# Nanobody variants against restriction endonuclease subunit S

The target, restriction endonuclease subunit S from Lactobacillaceae: MIEYDFTGVTTDDSLRCSQVFRFIYHILGTGTWEQRKLGELFNERKEKSSQGELLSVTINSGIVKFDTLARKNNSSADKSNYRVVRYGDIAYNSMRMWQGASGLSMYNGIVSPAYTVITPRTNTDAGFMAVNFKRKSMIQVFQRNSQGLTSDTWNLKFPVLKNIRISIPKITEQQIITELFTVINNLIAANEQVPKLVIKIVKNSHVNLLLFN

The starting nanobody, numbered sequentially rather than by an antibody scheme: QWQLVESGGGLVQAGGSLRLSCTASGRISDFNLIGWYRQTAGNEREWVAYILKSGRTIYADSVKGRFTISRDNAKNTVYLQMNSLKPEDTAVYYCAARKFYGFFARPGGTTISWGQGTPVTVSS

Predicted structure:
């Protein structure tokens, strides 16, 4: 029996995603993970619109509404080349993917042309992939595949992204991981005044989460 | 808008059983978590059990093996079957449902809805 304690939960999305993902993966055990190219899992959404809710992708908070940012709005008045994002898409900052600037969208809206928008294909769980993209090992993969002379010019557009190979589980396991992550992550975020969540693992073949306050 | 109505509480002798029901005004499949808390006098509410959207169940250690949570989506109802009851299980039992508004959402990204509570007394 192994117990995990999330006391002292950080507000850093990348670190929290890594910690919660490692815990979930540990408790589920593993089926066979298979290599896939990202192009087999996602299509690029290239649809443009000048109208809609302005969104931004951040390293620490994923996709947010732009008007909630504590910074000056420097967006262009001409948004004719802005890209559509729909609920359930993943959007990422093409220049900062190696820094973890990606997220699952809970909004319909538009993003600047600096962002790449991808939509899941059949048998791809976007929630699982959004967590997976923030893992430290995946960040290193994105860093190695970014193009440019210096890190401030690096870029990872979809034509390069689609050829990156990763290992993933079956869709049913992806869906389980997404559900457990959603529950744990939101309970931790909602209970930041609660000092301790204790999760017990009970036998590998049957896993139950026990949450203590 | 969301209303939860508990029923099935009462007085039972130790070792006995009760089945609590919680009926929702909205579709229970729309909640990420629905389940039960309990509260004894002078204490905070204690989590008892949840059923997840997928149908997976999770239990507090103090009730595991004795209590079973289940649901009937057609009846919009969640049940707590309480077996092998002990005097320590005496409490007001509350149905609770949580809806999350974001996958990576930060503060304010969840709501919890409570029922009115149904008292359970387990006599020795």
């Amino acid at each position: 029996m192994i117990e995990y304690d999330f006391t002292g939960v950080t507000t850093d999305d990348s670190l929290r995603c890594s910690q919660v993902f490692r815990f979930i993966y540990h408790i589920l055990g593993t089926g066979t993970w298979e290599q896939r190219k990202l192009g087999e899992l996602f299509n690029e959404r290239k649809e443009k619109s000048s109208q809609g809710e302005l969104l931004s992708v951040t390293i620490n908070s994923g996709i947010v509404k732009f008007d909630t940012l504590a910074r000056k709005n420097n967006s262009s008045a001409d948004k004719s080349n802005y890209r559509v994002v729909r609920y359930g898409d993943i959007a990422y900052n093409s220049m900062r993917m190696w820094q973890g600037a990606s997220g699952l969208s809970m909004y319909n809206g538009i993003v600047s042309p600096a962002y790449t928008v991808i939509t899941p294909r059949t048998n791809t769980d976007a929630g699982f992939m959004a967590v997976n993209f923030k893992r430290k090992s995946m960040i290193q993969v994105f860093q190695r595949n970014s193009q440019g002379l210096t890190s401030d010019t690096w870029n990872l557009k979809f034509p390069v992204l689609k050829n990156i190979r990763i290992s993933i589980p079956k869709i049913t396991e992806q869906q389980i991981i997404t559900e457990l992550f959603t529950v744990i992550n939101n309970l931790i975020a909602a209970n930041e005044q609660v000092p301790k969540l204790v999760i017990k693992i009970v036998k590998n073949s049957h896993v139950n989460l026990l949450l203590f306050n | 808008q969301w209303q939860l109505v508990e029923s099935g509480g009462g007085l039972v002798q130790a070792g006995g059983s009760l089945r609590l029901s919680c009926t929702a005004s909205g579709r229970i499949s729309d909640f990420n978590l629905i389940g039960w808390y309990r509260q004894t006098a002078g204490n905070e509410r204690e989590w008892v059990a949840y059923i997840l959207k997928s149908g997976r169940t999770i239990y507090a250690d103090s009730v595991k093996g004795r209590f079973t949570i289940s649901r009937d989506n057609a009846k919009n109802t969640v049940y707590l079957q309480m077996n092998s009851l002990k005097p320590e299980d005496t409490a007001v039992y509350y149905c609770a449902a949580r809806k999350f508004y974001g996958f990576f959402a930060r503060p304010g990204g969840t709501t919890i809805s409570w029922g009115q509570g149904t008292p359970v007394t387990v006599s020795s």

All structures and binding effects here are computed predictions, not measurements.

## CDR2 and CDR3 along the target helix

Problem: What does L52N/R98G do, making a binder CDR2 leucine polar and removing a CDR3 side chain?

Solution: The modelled interaction gets much weaker. In the starting design, binder Leu52 rests against target Glu179 and Val183, and binder Arg98 against target Leu187. The variant cannot be placed reliably. Lost nonpolar packing is a likely cause, though neither mutation is isolated.

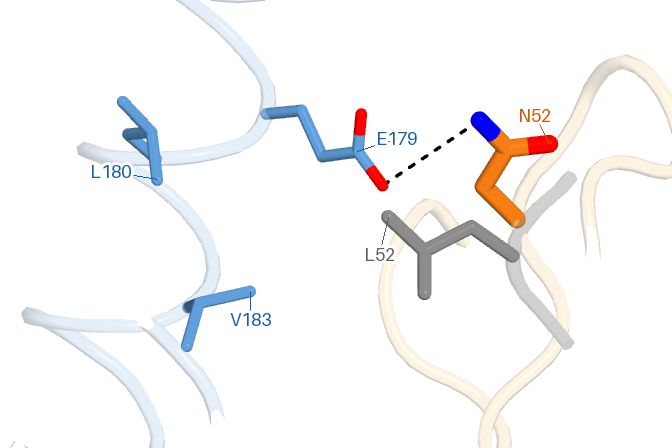
L52N beside target Glu179, Leu180 and Val183, with the old side chain gray, the new one orange and target residues blue. Only one of the repeated predictions is pictured each time, with dashes for its possible hydrogen bonds; only those that persist from model to model count as bonds in the text.

Problem: Does I58V, which trims one carbon from CDR2, matter?

Solution: It weakens the modelled interaction. Binder Ile58 has no consistent target contact at this stage, and the valine variant's placement is uncertain, so contacts do not explain the loss.

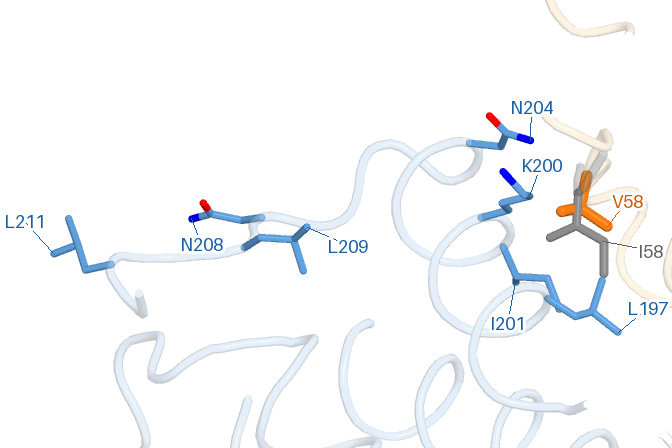
I58V with target residues including Leu197, Ile201 and Asn204.

Problem: How does R56S/F100W fare, shortening a CDR2 side chain and enlarging a CDR3 ring?

Solution: The modelled interaction gets weaker. Binder Arg56 lies against target Ile176, and binder Phe100 against target Thr182, Val183 and Asn186. The variant has no dependable binding geometry. Serine may be too short, tryptophan too bulky, or both.

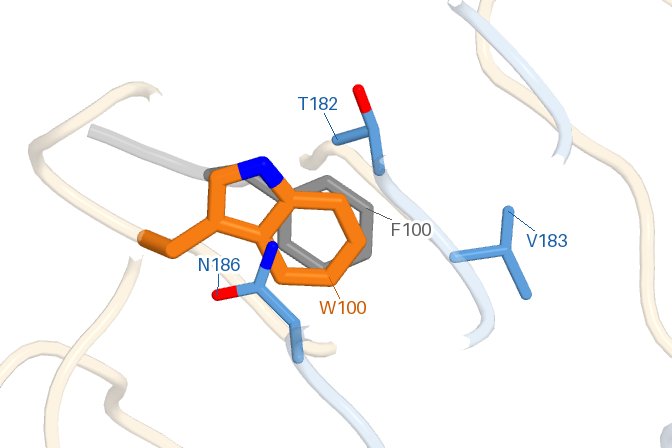
F100W with target Thr182, Val183 and Asn186.

Problem: What follows from K53R, an exchange of positive residues in CDR2?

Solution: A weaker modelled interaction results. Binder Lys53 hydrogen-bonds to target Glu179 through the backbone, which arginine could also do in principle. The variant's position is unresolved, leaving the cause unclear.

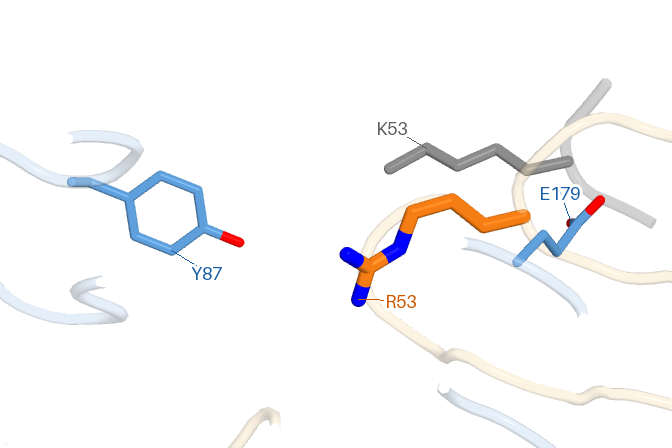
K53R with target Tyr87 and Glu179.

Problem: What happens when I58E puts a negative charge in CDR2?

Solution: The modelled interaction becomes far weaker, so the starting design remains the running best. Binder Ile58 has no regular contact to lose, and the variant yields no trustworthy complex. Taken with I58V, this suggests a preference for a sizeable nonpolar side chain.

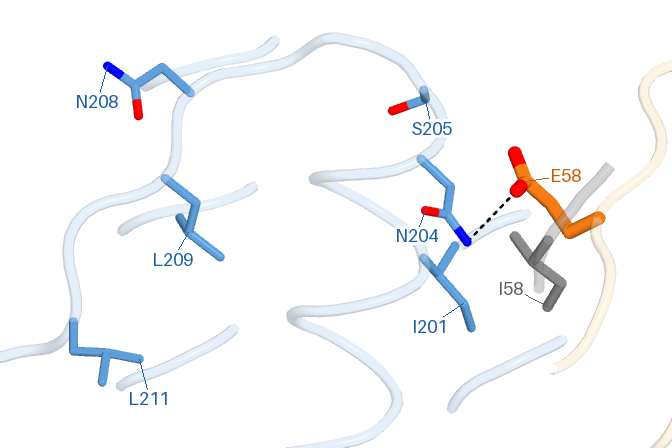
I58E with target residues including Ile201, Asn204 and Leu209.

Problem: How does R98Y/Y101W fare, adding aromatic bulk to CDR3?

Solution: The modelled interaction gets stronger, and both mutations enter the running best. Binder Tyr98 meets target Leu187, as arginine did, while neither residue at binder position 101 touches the target consistently. A neutral ring may suit the leucine better, but the nanobody also shifts, and neither mutation can take sole credit.

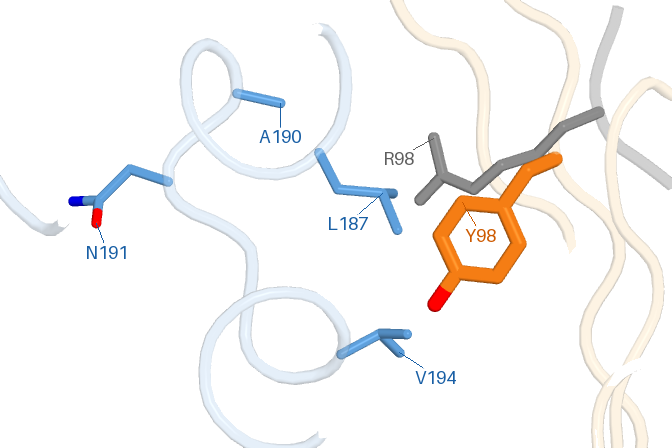
R98Y with target Leu187, Ala190, Asn191 and Val194.

## Around target Glu179 and Asn186

Problem: What does Y98F/G102F do, removing a hydroxyl and adding a ring in CDR3?

Solution: It makes the modelled interaction much weaker. In the running best, binder Tyr98 touches target Leu187, and binder Gly102 makes a backbone hydrogen bond to target Asn186. No reliable arrangement emerges for the variant. Phenylalanine could still cover a leucine, so crowding at position 102 is plausible, though unproven by this pair.

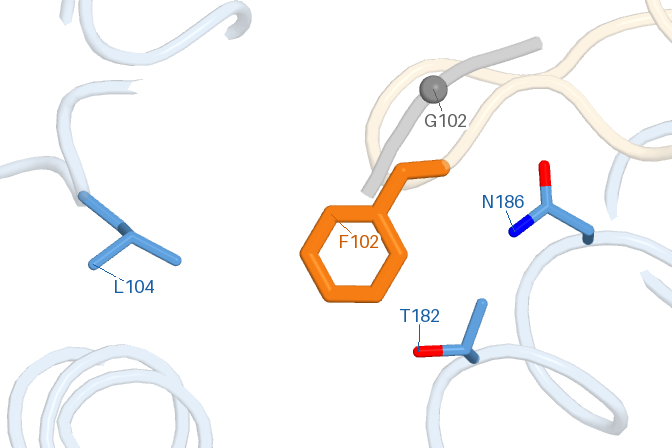
G102F laid onto the earlier design's pose, with target Leu104, Thr182 and Asn186.

Problem: What is the effect of S54D/R106Y, adding an acid to CDR2 and removing a positive charge from CDR3?

Solution: The modelled interaction weakens sharply. Binder Ser54 hydrogen-bonds to target Glu179 through both backbone and side chain, whereas binder Arg106 has no lasting partner. The variant's placement is uncertain. Aspartate would lose the hydroxyl donor and could repel the glutamate, but R106Y may contribute too.

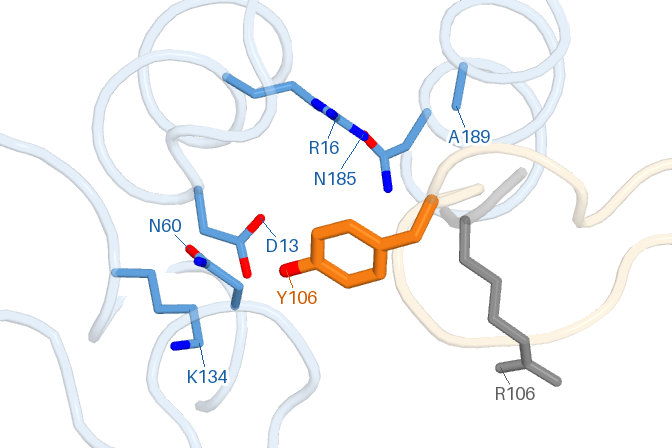
R106Y laid onto the earlier design's pose, with target residues including Lys134, Asn185 and Ala189.

Problem: How does CDR2 respond to L52K, from branched and nonpolar to long and positive?

Solution: The modelled interaction is far weaker. Binder Leu52 touches target Glu179 and Val183, while the lysine variant finds no convincing fit. Despite the nearby acid, this position probably needs nonpolar packing, which also fits the result with L52N/R98G.

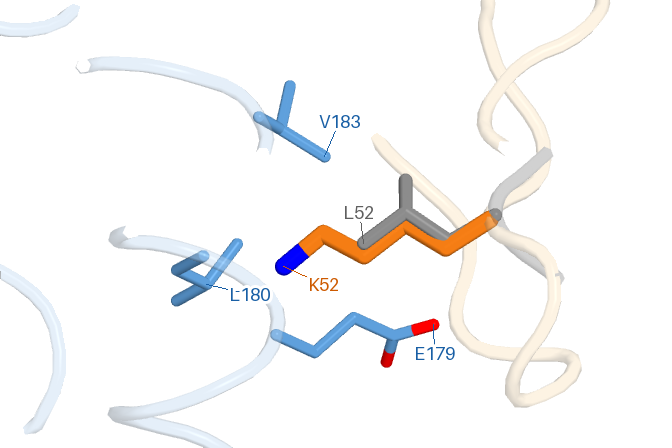
L52K laid onto the earlier design's pose, with target Glu179, Leu180 and Val183.

Problem: What happens when R56Y replaces a CDR2 charge with an aromatic ring?

Solution: The modelled interaction strengthens, and R56Y joins the running best. Binder Arg56 touches target Ile176 and by this stage forms a salt bridge with target Glu179. Tyrosine gives up that bridge but lies against target Ile27, Leu28, Ile176 and Leu180. Covering this hydrophobic patch appears to be worth more than the charge pair.

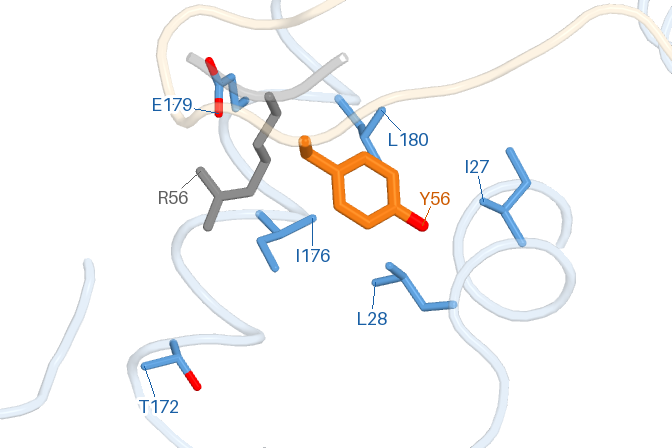
R56Y with target residues including Ile27, Leu28, Ile176, Glu179 and Leu180.

## Along the CDR3 loop

Problem: What does G102T do, introducing a small branched side chain?

Solution: The modelled interaction gets weaker. The backbone hydrogen bond from binder Gly102 to target Asn186 gives way to a glancing contact. Binder Tyr56 also loses target Leu28, and binder Phe103 loses target Met106. Glycine may allow a close approach or backbone shape that threonine and phenylalanine do not.

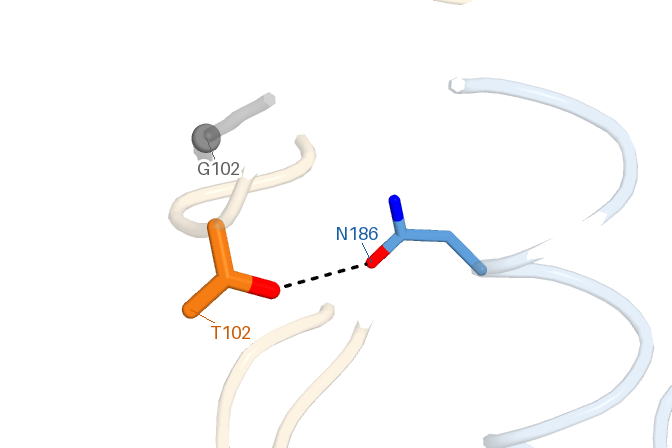
G102T with target Asn186.

Problem: How does F100H, with a smaller and more polar ring, compare?

Solution: It gives a weaker modelled interaction. Binder His100 keeps phenylalanine's contacts with target Thr182, Val183 and Asn186. However, binder Leu33 and Tyr50 lose target Leu187, and binder Leu52 loses target Val183. Phenylalanine may help seat the neighbouring loops on the helix.

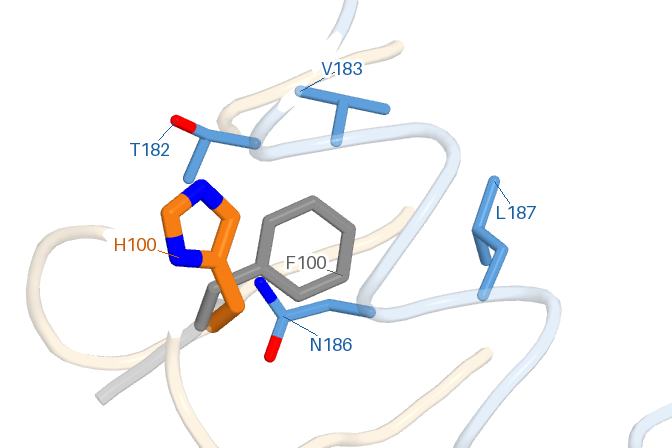
F100H with target Thr182, Val183, Asn186 and Leu187.

Problem: What comes of T110Q, which lengthens a polar side chain?

Solution: The modelled interaction is essentially unchanged, and the running best keeps Thr110. Glutamine retains the contact with target Ala190 and adds packing and a hydrogen bond to target Asn186, while binder Phe103 loses target Val131. The gains and the loss may cancel.

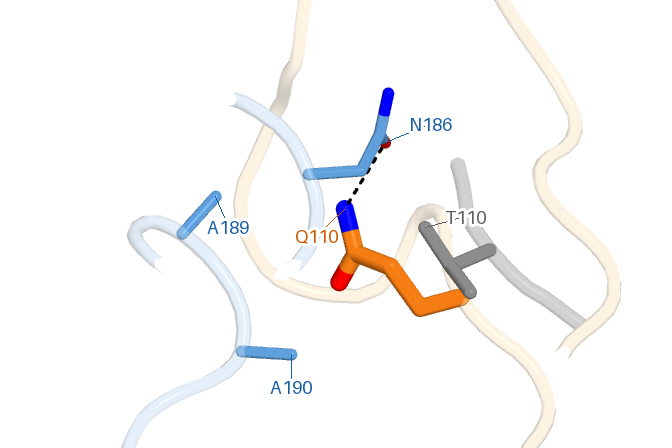
T110Q with target Asn186, Ala189 and Ala190.

Problem: What happens when F103I exchanges a ring for a smaller, branched side chain?

Solution: The modelled interaction gets stronger, and F103I is carried forward. Binder Ile103 keeps target Gly127, Thr178 and Phe181, gives up Leu104, Met106 and Val131, and gains backbone hydrogen bonds to Asn185 and Asn186. Binder Trp101 now reaches target Met106, and binder Phe104 reaches target Ala130 and Val131, although binder Ala105 loses target Asn185. The smaller residue seems to let the loop settle while its neighbours take over some packing.

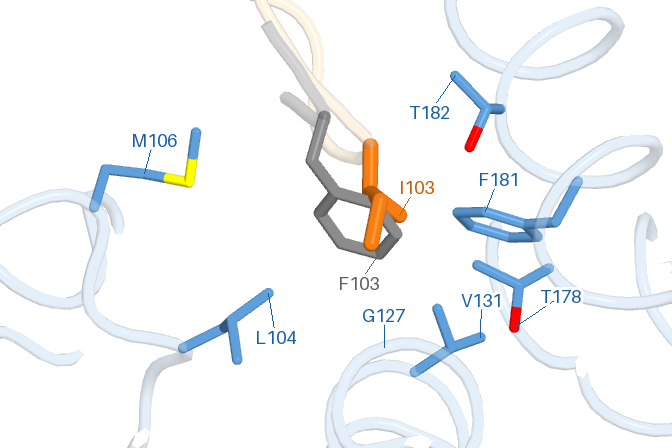
F103I with target residues including Met106, Gly127, Val131, Thr178 and Phe181.

## The base of CDR2

Problem: What does Y50I, another change from aromatic to branched, do?

Solution: The modelled interaction stays about level, so Tyr50 is retained. Binder Tyr50 touches target Leu187 and Pro195, whereas isoleucine has no persistent partner. The nanobody shifts, binder Leu33 loses target Val183 and Leu187, and binder Tyr56 loses target Leu180. The contacts do not explain why these losses make so little difference.

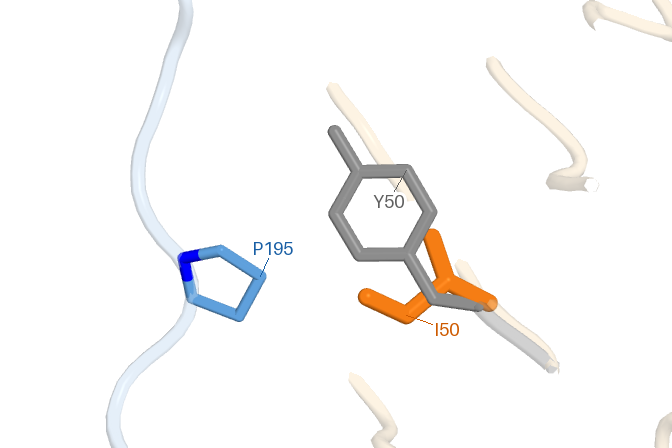
Y50I with target Pro195, the old binder laid onto the new pose.

## The whole interface

The best design carries R56Y/R98Y/Y101W/F103I. Its modelled interaction is much stronger than the starting design's, and its interface is predicted with moderate confidence.

Its sequence: QWQLVESGGGLVQAGGSLRLSCTASGRISDFNLIGWYRQTAGNEREWVAYILKSGYTIYADSVKGRFTISRDNAKNTVYLQMNSLKPEDTAVYYCAAYKFWGIFARPGGTTISWGQGTPVTVSS

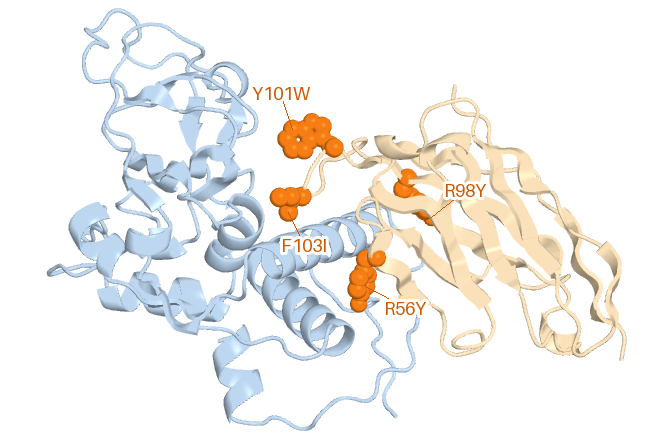
The final complex, with the target pale blue, the binder pale orange and side chains that differ from the start as orange spheres.

The predictions favor nonpolar cover along the target helix from Glu179 to Leu187. Binder Leu33, Leu52 and Phe100 gather around target Val183, binder Tyr56 covers target Leu180, and binder Tyr98 meets target Leu187 while hydrogen-bonding to target Glu192. Beyond the helix, binder Trp47, Tyr50 and Ile58 rest on the target loop bearing Pro195 and Leu197.

In CDR3, they favor a branched hydrophobic residue at position 103 against target Phe181, with aromatic neighbours reaching target Met106 and Val131. The polar anchors rely largely on backbone: binder Lys53 and Ser54 hold target Glu179, helped by the serine hydroxyl, and binder Gly102 and Ile103 hold target Asn186.

The predictions disfavor charge at binder positions 52 and 58, as tested with lysine and glutamate respectively, a side chain at 102, and histidine at 100. Even the conservative I58V and K53R weaken the modelled interaction. Aspartate at 54 and tryptophan at 100 also warrant caution, although each appears only alongside another mutation.